The target is a DUF4325 domain-containing protein from a Chloroflexota bacterium, and the sequence here may represent just one domain. Its site is mostly helical, with a strand and loops alongside, and offers a hydrophobic surface with a few charged residues.

Target sequence: MDIALQAEPLYKDGSRSAGAQFAARLMAYLSESPDNRVVIDFSGVRTLGTGFADEAFGRLFLRLGAATFLSQLTFSNATRTVAASIDRAITMRVDSGASPEQFNNKVDS

The starting design is a 74-residue minibinder that meets this site mainly through its first and third helices: SSEKDRILARFFRRFWIAVSGEDPDDVEKNIEEKIDELVELFVKEYGGKVDPDEVREALRRYYEMLRDALKESQ

Backbone model:
């Protein structure tokens, strides 16, 4: 399955809810078989909204797990900005409320 | 997701921060050394609950997934 993200209606919407719907669609397809592959083409995509990226990729990573996410999903033509948004979205989902630095910033005195 | 995946994602972040300021060609030439260093840290931090080769493969796939972005410099 090849997705031109720039043309994707859910990306054009760009809301957090649209990101969640995008992730749900990919989840359904990728979970049907370990042989299913998705290629997401980021051509023409300069940025991802924070909420969209969080739901589309951060949530997707949590639901699929690293093995499925990395083996069945491929990105092409992503810019540095887009790649950083995806990385941050994944990190924020796995770090939610658990970072010692967030709770230990008072010690910096 | 599992505790392994949570720690692994934090290592994806460390990897990305470490390489984002470097010349993409130098990153590509040294990628296996960078991955080996992160695997060692992962095993120490997570303990003996994971196969180091599994972690190495995951980090390599993450690099390959975002490699184009490192080279595009936009």
């Amino acid at each position: 399955m090849d997705i031109a993200l720039q043309a994707e209606p859910l990306y054009k919407d760009g809301s957090r809810s649209a990101g969640a719907q995008f992730a749900a669609r990919l989840m359904a397809y990728l979970s049907e078989s370990p042989d299913n592959r998705v290629v997401i083409d980021f051509s023409g995509v300069r940025t991802l909204g924070t909420g969209f990226a969080d739901e589309a990729f951060g949530r997707l990573f949590l639901r699929l797990g690293a093995a499925t996410f990395l083996s069945q999903l491929t990105f092409s033509n992503a810019t540095r900005t887009v790649a950083a948004s995806i990385d941050r979205a994944i990190t924020m989902r796995v770090d939610s409320g658990a970072s010692p630095e967030q709770f230990n910033n008072k010690v910096d005195s | 997701s599992s505790e392994k995946d949570r720690i692994l994602a934090r290592f994806f972040r460390r990897f990305w921060i470490a390489v984002s300021g470097e010349d993409p060609d130098d990153v590509e030439k040294n990628i296996e050394e960078k991955i080996d260093e992160l695997v060692e840290l992962f095993v120490k931090e997570y303990g003996g609950k994971v196969d180091p080769d599994e972690v190495r493969e995951a980090l390599r796939r993450y690099y390959e997934m975002l490699r184009d972005a490192l080279k595009e410099s936009q």

All structures and outcomes here come from computational prediction, and none has been confirmed by experiment.

What follows from swaps R6F and L70D, when binder Arg6 packs against target Val94 and hydrogen-bonds to its backbone, and binder Leu70 grazes target Arg80? The variant is predicted to bind more weakly than the start, which is kept. It has no reliable pose. Losing arginine's hydrogen bond may matter, but neither swap is tested alone.

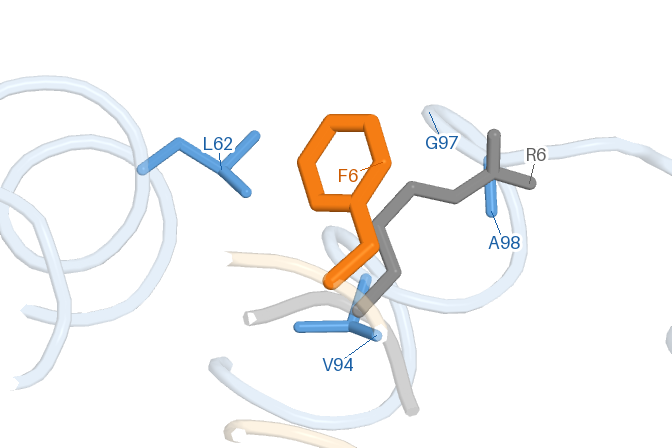
R6F, with the old side chain in gray, the new in orange, and target residues including Leu62 and Val94 in blue. Here and below, any dashes link polar atoms that lie close in one sampled model; a bond that most other predictions lack is treated as absent in the text.

How do E22R and P24A fare, given that the binder's loop residue Glu22 and second-helix Pro24 only brush target Arg80? Predicted affinity decreases sharply, and the pair is dropped. The new contacts are uncertain, though repulsion between arginines or the loss of proline's rigidity could contribute.

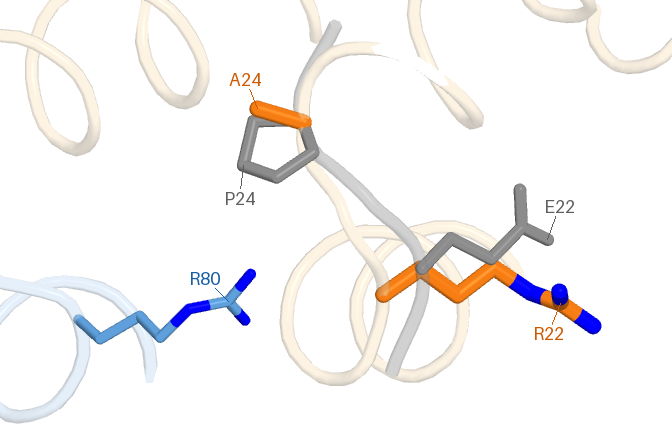
E22R and P24A, overlaid on the earlier pose beside target Arg80.

What about D5E and S20R in the first helix? Binder Asp5 lies against target Gly65 and Ala66, hydrogen-bonding to the latter's backbone, while the backbone of binder Ser20 bonds to target Arg80. This variant is predicted to bind worse and is set aside. No dependable pose emerges; one possibility is that the longer glutamate overshoots aspartate's hydrogen bond.

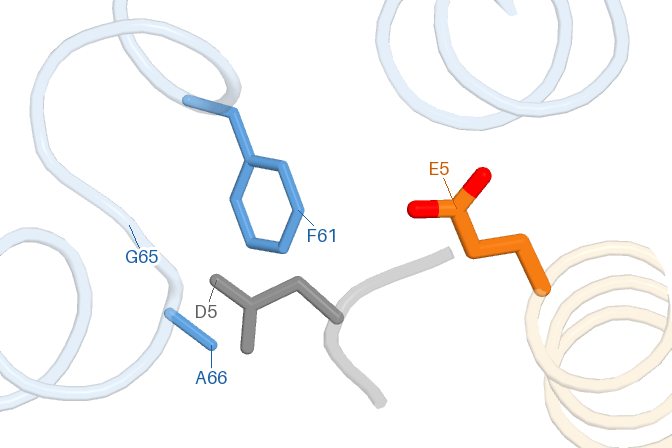
D5E, overlaid on the earlier pose with target Phe61, Gly65 and Ala66.

What happens with P24S and L66K, where binder Pro24 skims target Arg80 and third-helix Leu66 rests on target Ala83? The modelled interface deteriorates, so neither swap stays. The binder's placement is unclear, and lysine's charge may suit a nonpolar contact poorly, though losing proline could also matter.

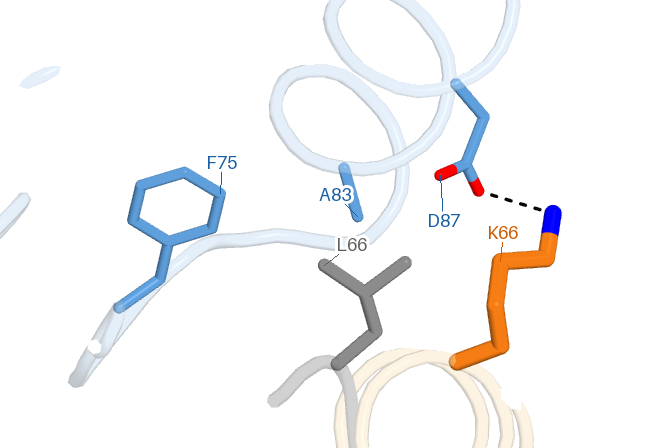
L66K near target Phe75, Ala83 and Asp87.

How does the third helix respond to D68E and A69G? Binder Asp68 lightly touches target Ser76, Asn77 and Ala78, while binder Ala69 shares a backbone hydrogen bond with target Ala78 and packs against Thr79. The variant is less likely to bind, by the model, and is discarded. Its pose is unresolved, but glycine might loosen the helix and give up packing.

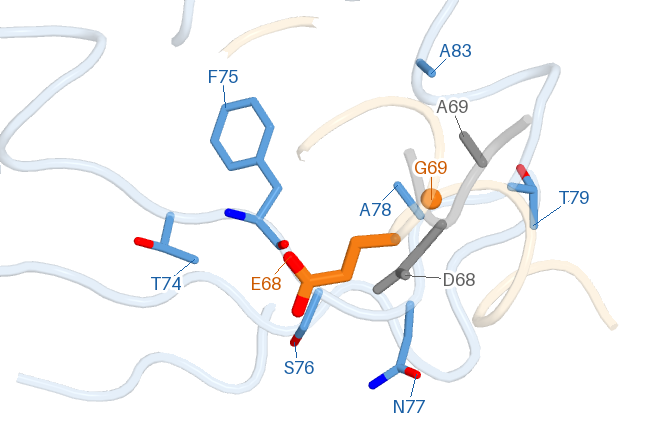
D68E and A69G, overlaid on the earlier pose near target Ser76, Asn77, Ala78 and Thr79.

What does W16L do on its own, replacing a first-helix tryptophan that covers target Ala83, Ala84 and Asp87? The design is predicted to bind far more weakly, so Trp16 stays. No trustworthy pose remains, and leucine plausibly lacks the broad, flat face needed to cover those small alanines.

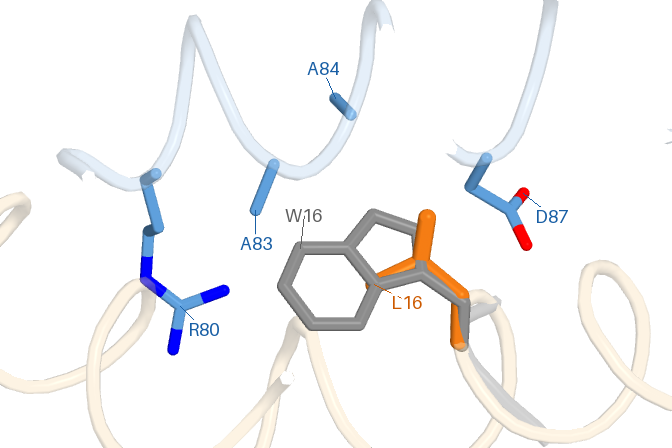
W16L, overlaid on the earlier pose with target Arg80, Ala83, Ala84 and Asp87.

And F12H, a turn earlier, where binder Phe12 nestles against target Phe61 and Leu70? Predicted affinity decreases steeply, leaving the start as the best design so far. The contacts cannot be read reliably, but polar histidine is probably a poor partner for these hydrophobic residues.

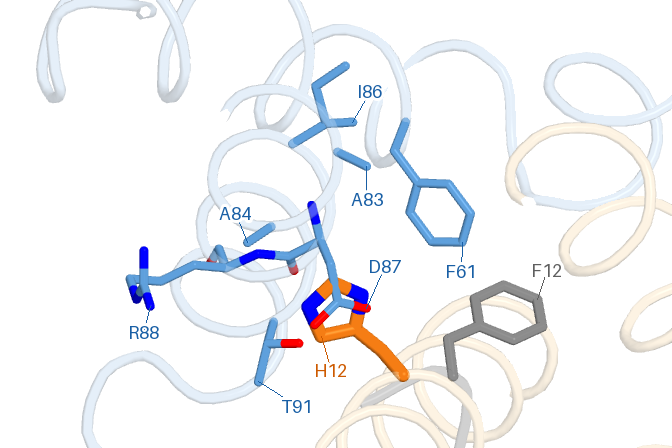
F12H, overlaid on the earlier pose with target residues including Phe61, Asp87 and Thr91.

What comes of S73P, in the binder's terminal loop, where Ser73 has only glancing contact with target Arg80? The variant is predicted to bind much more tightly and becomes the best design so far. Pro73 makes no lasting target contact, so contacts do not explain the gain. Proline may restrain the chain just past the third helix.

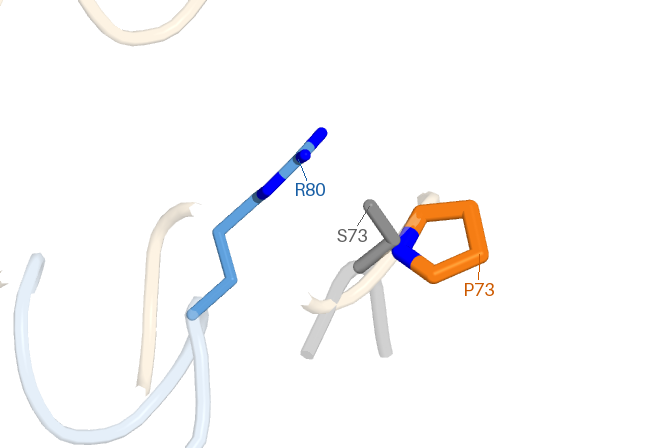
S73P beside target Arg80.

With Pro73 carried forward, what does R14K do at a first-helix position that has no stable contact with the target? Predicted affinity is essentially unchanged, and Arg14 is retained. Lysine likewise finds no steady partner, and keeping the charge probably makes the swap easy to tolerate.

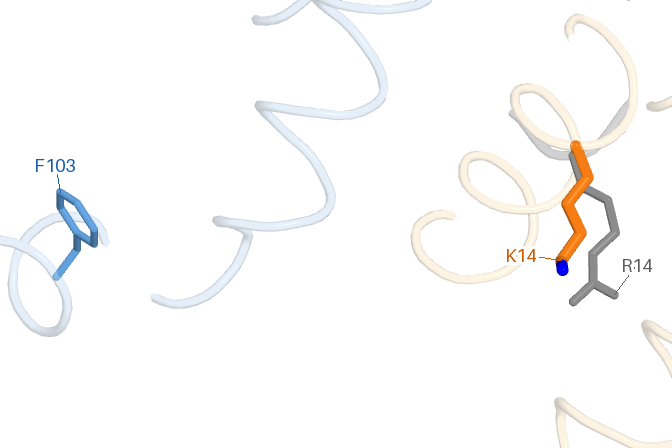
R14K with target Phe103.

How does L8V fare, when the binder's first-helix Leu8 only just reaches target Ala66? The modelled interface deteriorates greatly, and leucine stays. There is no reliable pose, and so faint a contact hardly explains the loss. Valine's weaker tendency to form helices may contribute.

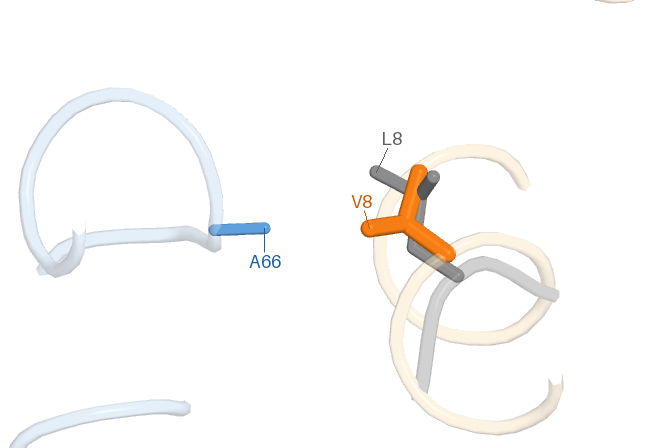
L8V beside target Ala66.

What results from pairing R13Q with L66I? Binder Arg13, in the first helix, forms a salt bridge with target Asp87 and leans on Thr91, while binder Leu66 meets target Ala83. The variant is predicted to bind about as well and is not adopted. Gln13 keeps the Thr91 packing without the salt bridge, Ile66 has no steady contact, and binder Arg61 leaves target Ser71. The salt bridge therefore seems dispensable, although the swaps could offset each other.

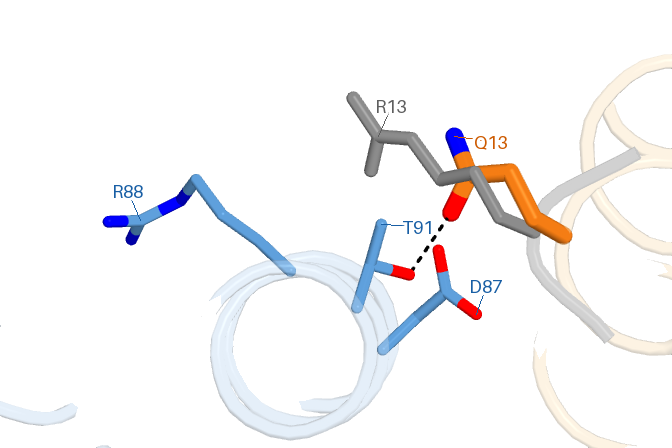
R13Q with target Asp87, Arg88 and Thr91.

What happens when A9W enlarges a first-helix alanine that sits against target Val94? The design is predicted to bind worse, so Ala9 remains. Trp9 reaches target Phe61, Asp87, Ile90, Thr91 and Val94 and hydrogen-bonds to Thr91, while binder Asp68 and Ala69 gain contacts with target Asn77 and Arg80, respectively. However, binder Phe12 loses target Phe61, and binder Trp16 loses target Ala84 and Asp87. The bulky ring appears to displace packing worth more than it adds.

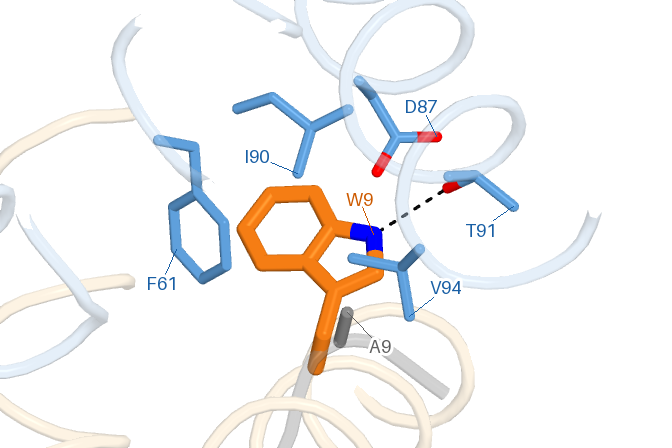
A9W among target Phe61, Asp87, Ile90, Thr91 and Val94.

How does a round combining L8N and Y62F turn out? Binder Leu8 grazes target Ala66, and third-helix Tyr62 packs against target Leu70 and hydrogen-bonds to Asp87. The variant is far less likely to bind, by the model, and is dropped. Its pose is uncertain. Phenylalanine lacks the bonding hydroxyl and asparagine is a poor helix former, so either swap could be responsible.

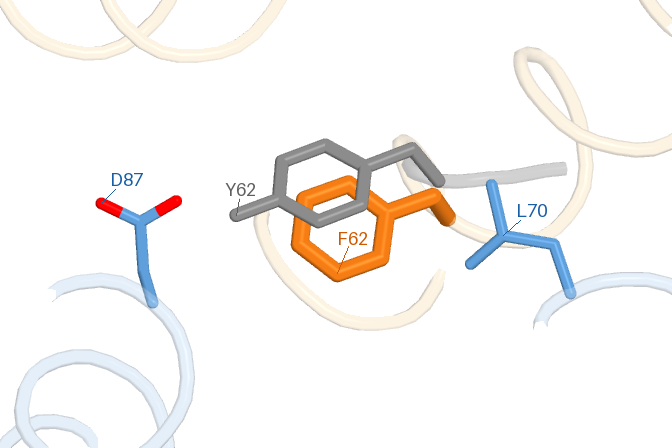
Y62F with target Leu70 and Asp87.

What does R13H do in place of the binder arginine that pairs with target Asp87 and touches Thr91? Predicted affinity increases, and His13 joins Pro73 in the best design so far. Histidine hydrogen-bonds to Asp87, binder Ala69 gains packing against target Ala78, and binder Arg61 loses target Ser71. A compact hydrogen-bonding ring may fit here better than flexible arginine or glutamine.

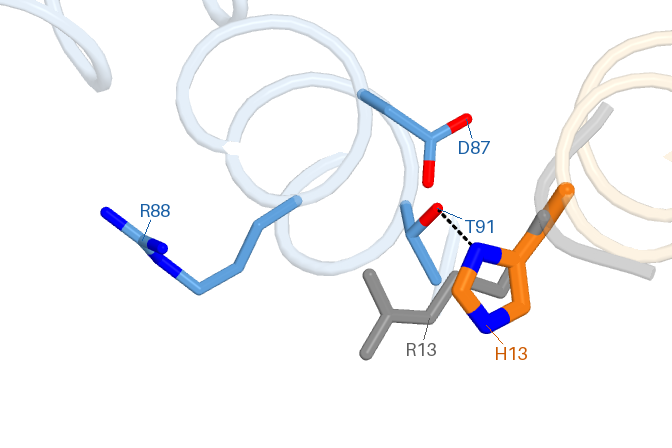
R13H with target Asp87, Arg88 and Thr91.

What about F12M and W16F together, where binder Phe12 contacts target Phe61 and Leu70, and binder Trp16 covers target Ala83, Ala84 and Asp87? The modelled interface improves, and both swaps are kept. The new residues hold the same partners, while binder Leu8, His13 and Arg61 gain packing against target Ala66, Asp87 and Ser71, respectively. Pliable, nonpolar methionine and a smaller aromatic ring may let the helices settle more snugly, though neither swap can be credited alone.

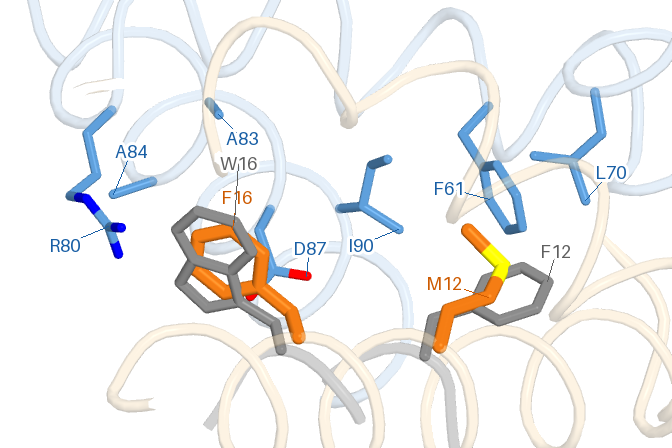
F12M and W16F with target residues including Phe61, Leu70, Ala83, Ala84 and Asp87.

What does S20M change, given that binder Ser20 hydrogen-bonds to target Arg80 through its backbone? The variant is predicted to bind more weakly, so serine stays. Met20 keeps that bond and adds packing against Arg80, but the binder shifts. Its Ala69 gains backbone bonds to target Phe75 and Asn77 and trades packing on Ala78 for Phe75, while its Asp68 loses hold of target Asn77. The rearrangement probably costs more than the new contacts return.

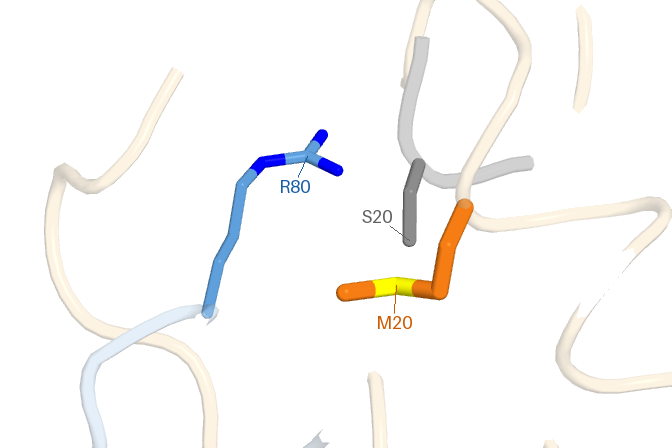
S20M beside target Arg80.

The best design overall carries F12M, R13H, W16F and S73P and is predicted to bind far better than the start, with a confidently modelled interface: SSEKDRILARFMHRFFIAVSGEDPDDVEKNIEEKIDELVELFVKEYGGKVDPDEVREALRRYYEMLRDALKEPQ

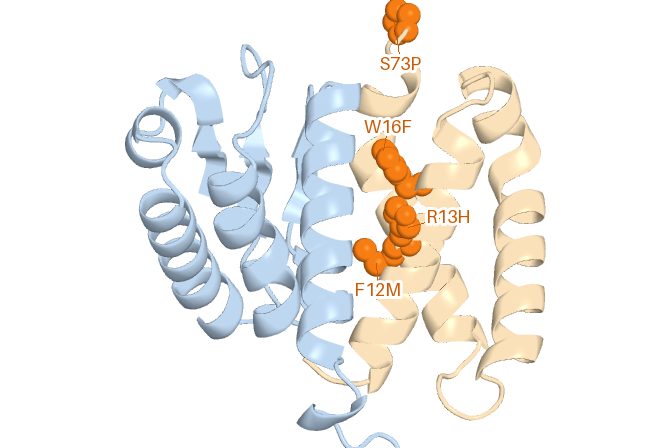
The final complex, with the target in pale blue, the binder in pale orange and the changed side chains as orange spheres.

The predictions favor a first helix with closely fitted nonpolar side chains: Leu8 at target Ala66, a small Ala9 at target Phe61 and Val94, Met12 at target Phe61 and Leu70, and an aromatic Phe16 over target Ala83 and Ala84. On the binder's third helix, Met65 covers target Phe69, Leu70, Leu73 and Phe75, and Leu66 meets target Ala83.

Around this core, they favor hydrogen bonds from binder His13 and Tyr62 to target Asp87 and a salt bridge from binder Arg10 to target Asp95. Binder Asp5, Asp68 and Ala69 bond to the target's backbone, and proline is strongly favored at binder position 73 despite making no steady contact.

In the binder, the predictions argue against bulk at positions 9 and 20, valine at 8, polar histidine at 12 and leucine at 16. Added contacts are no gain in themselves when they disturb the packing already in place.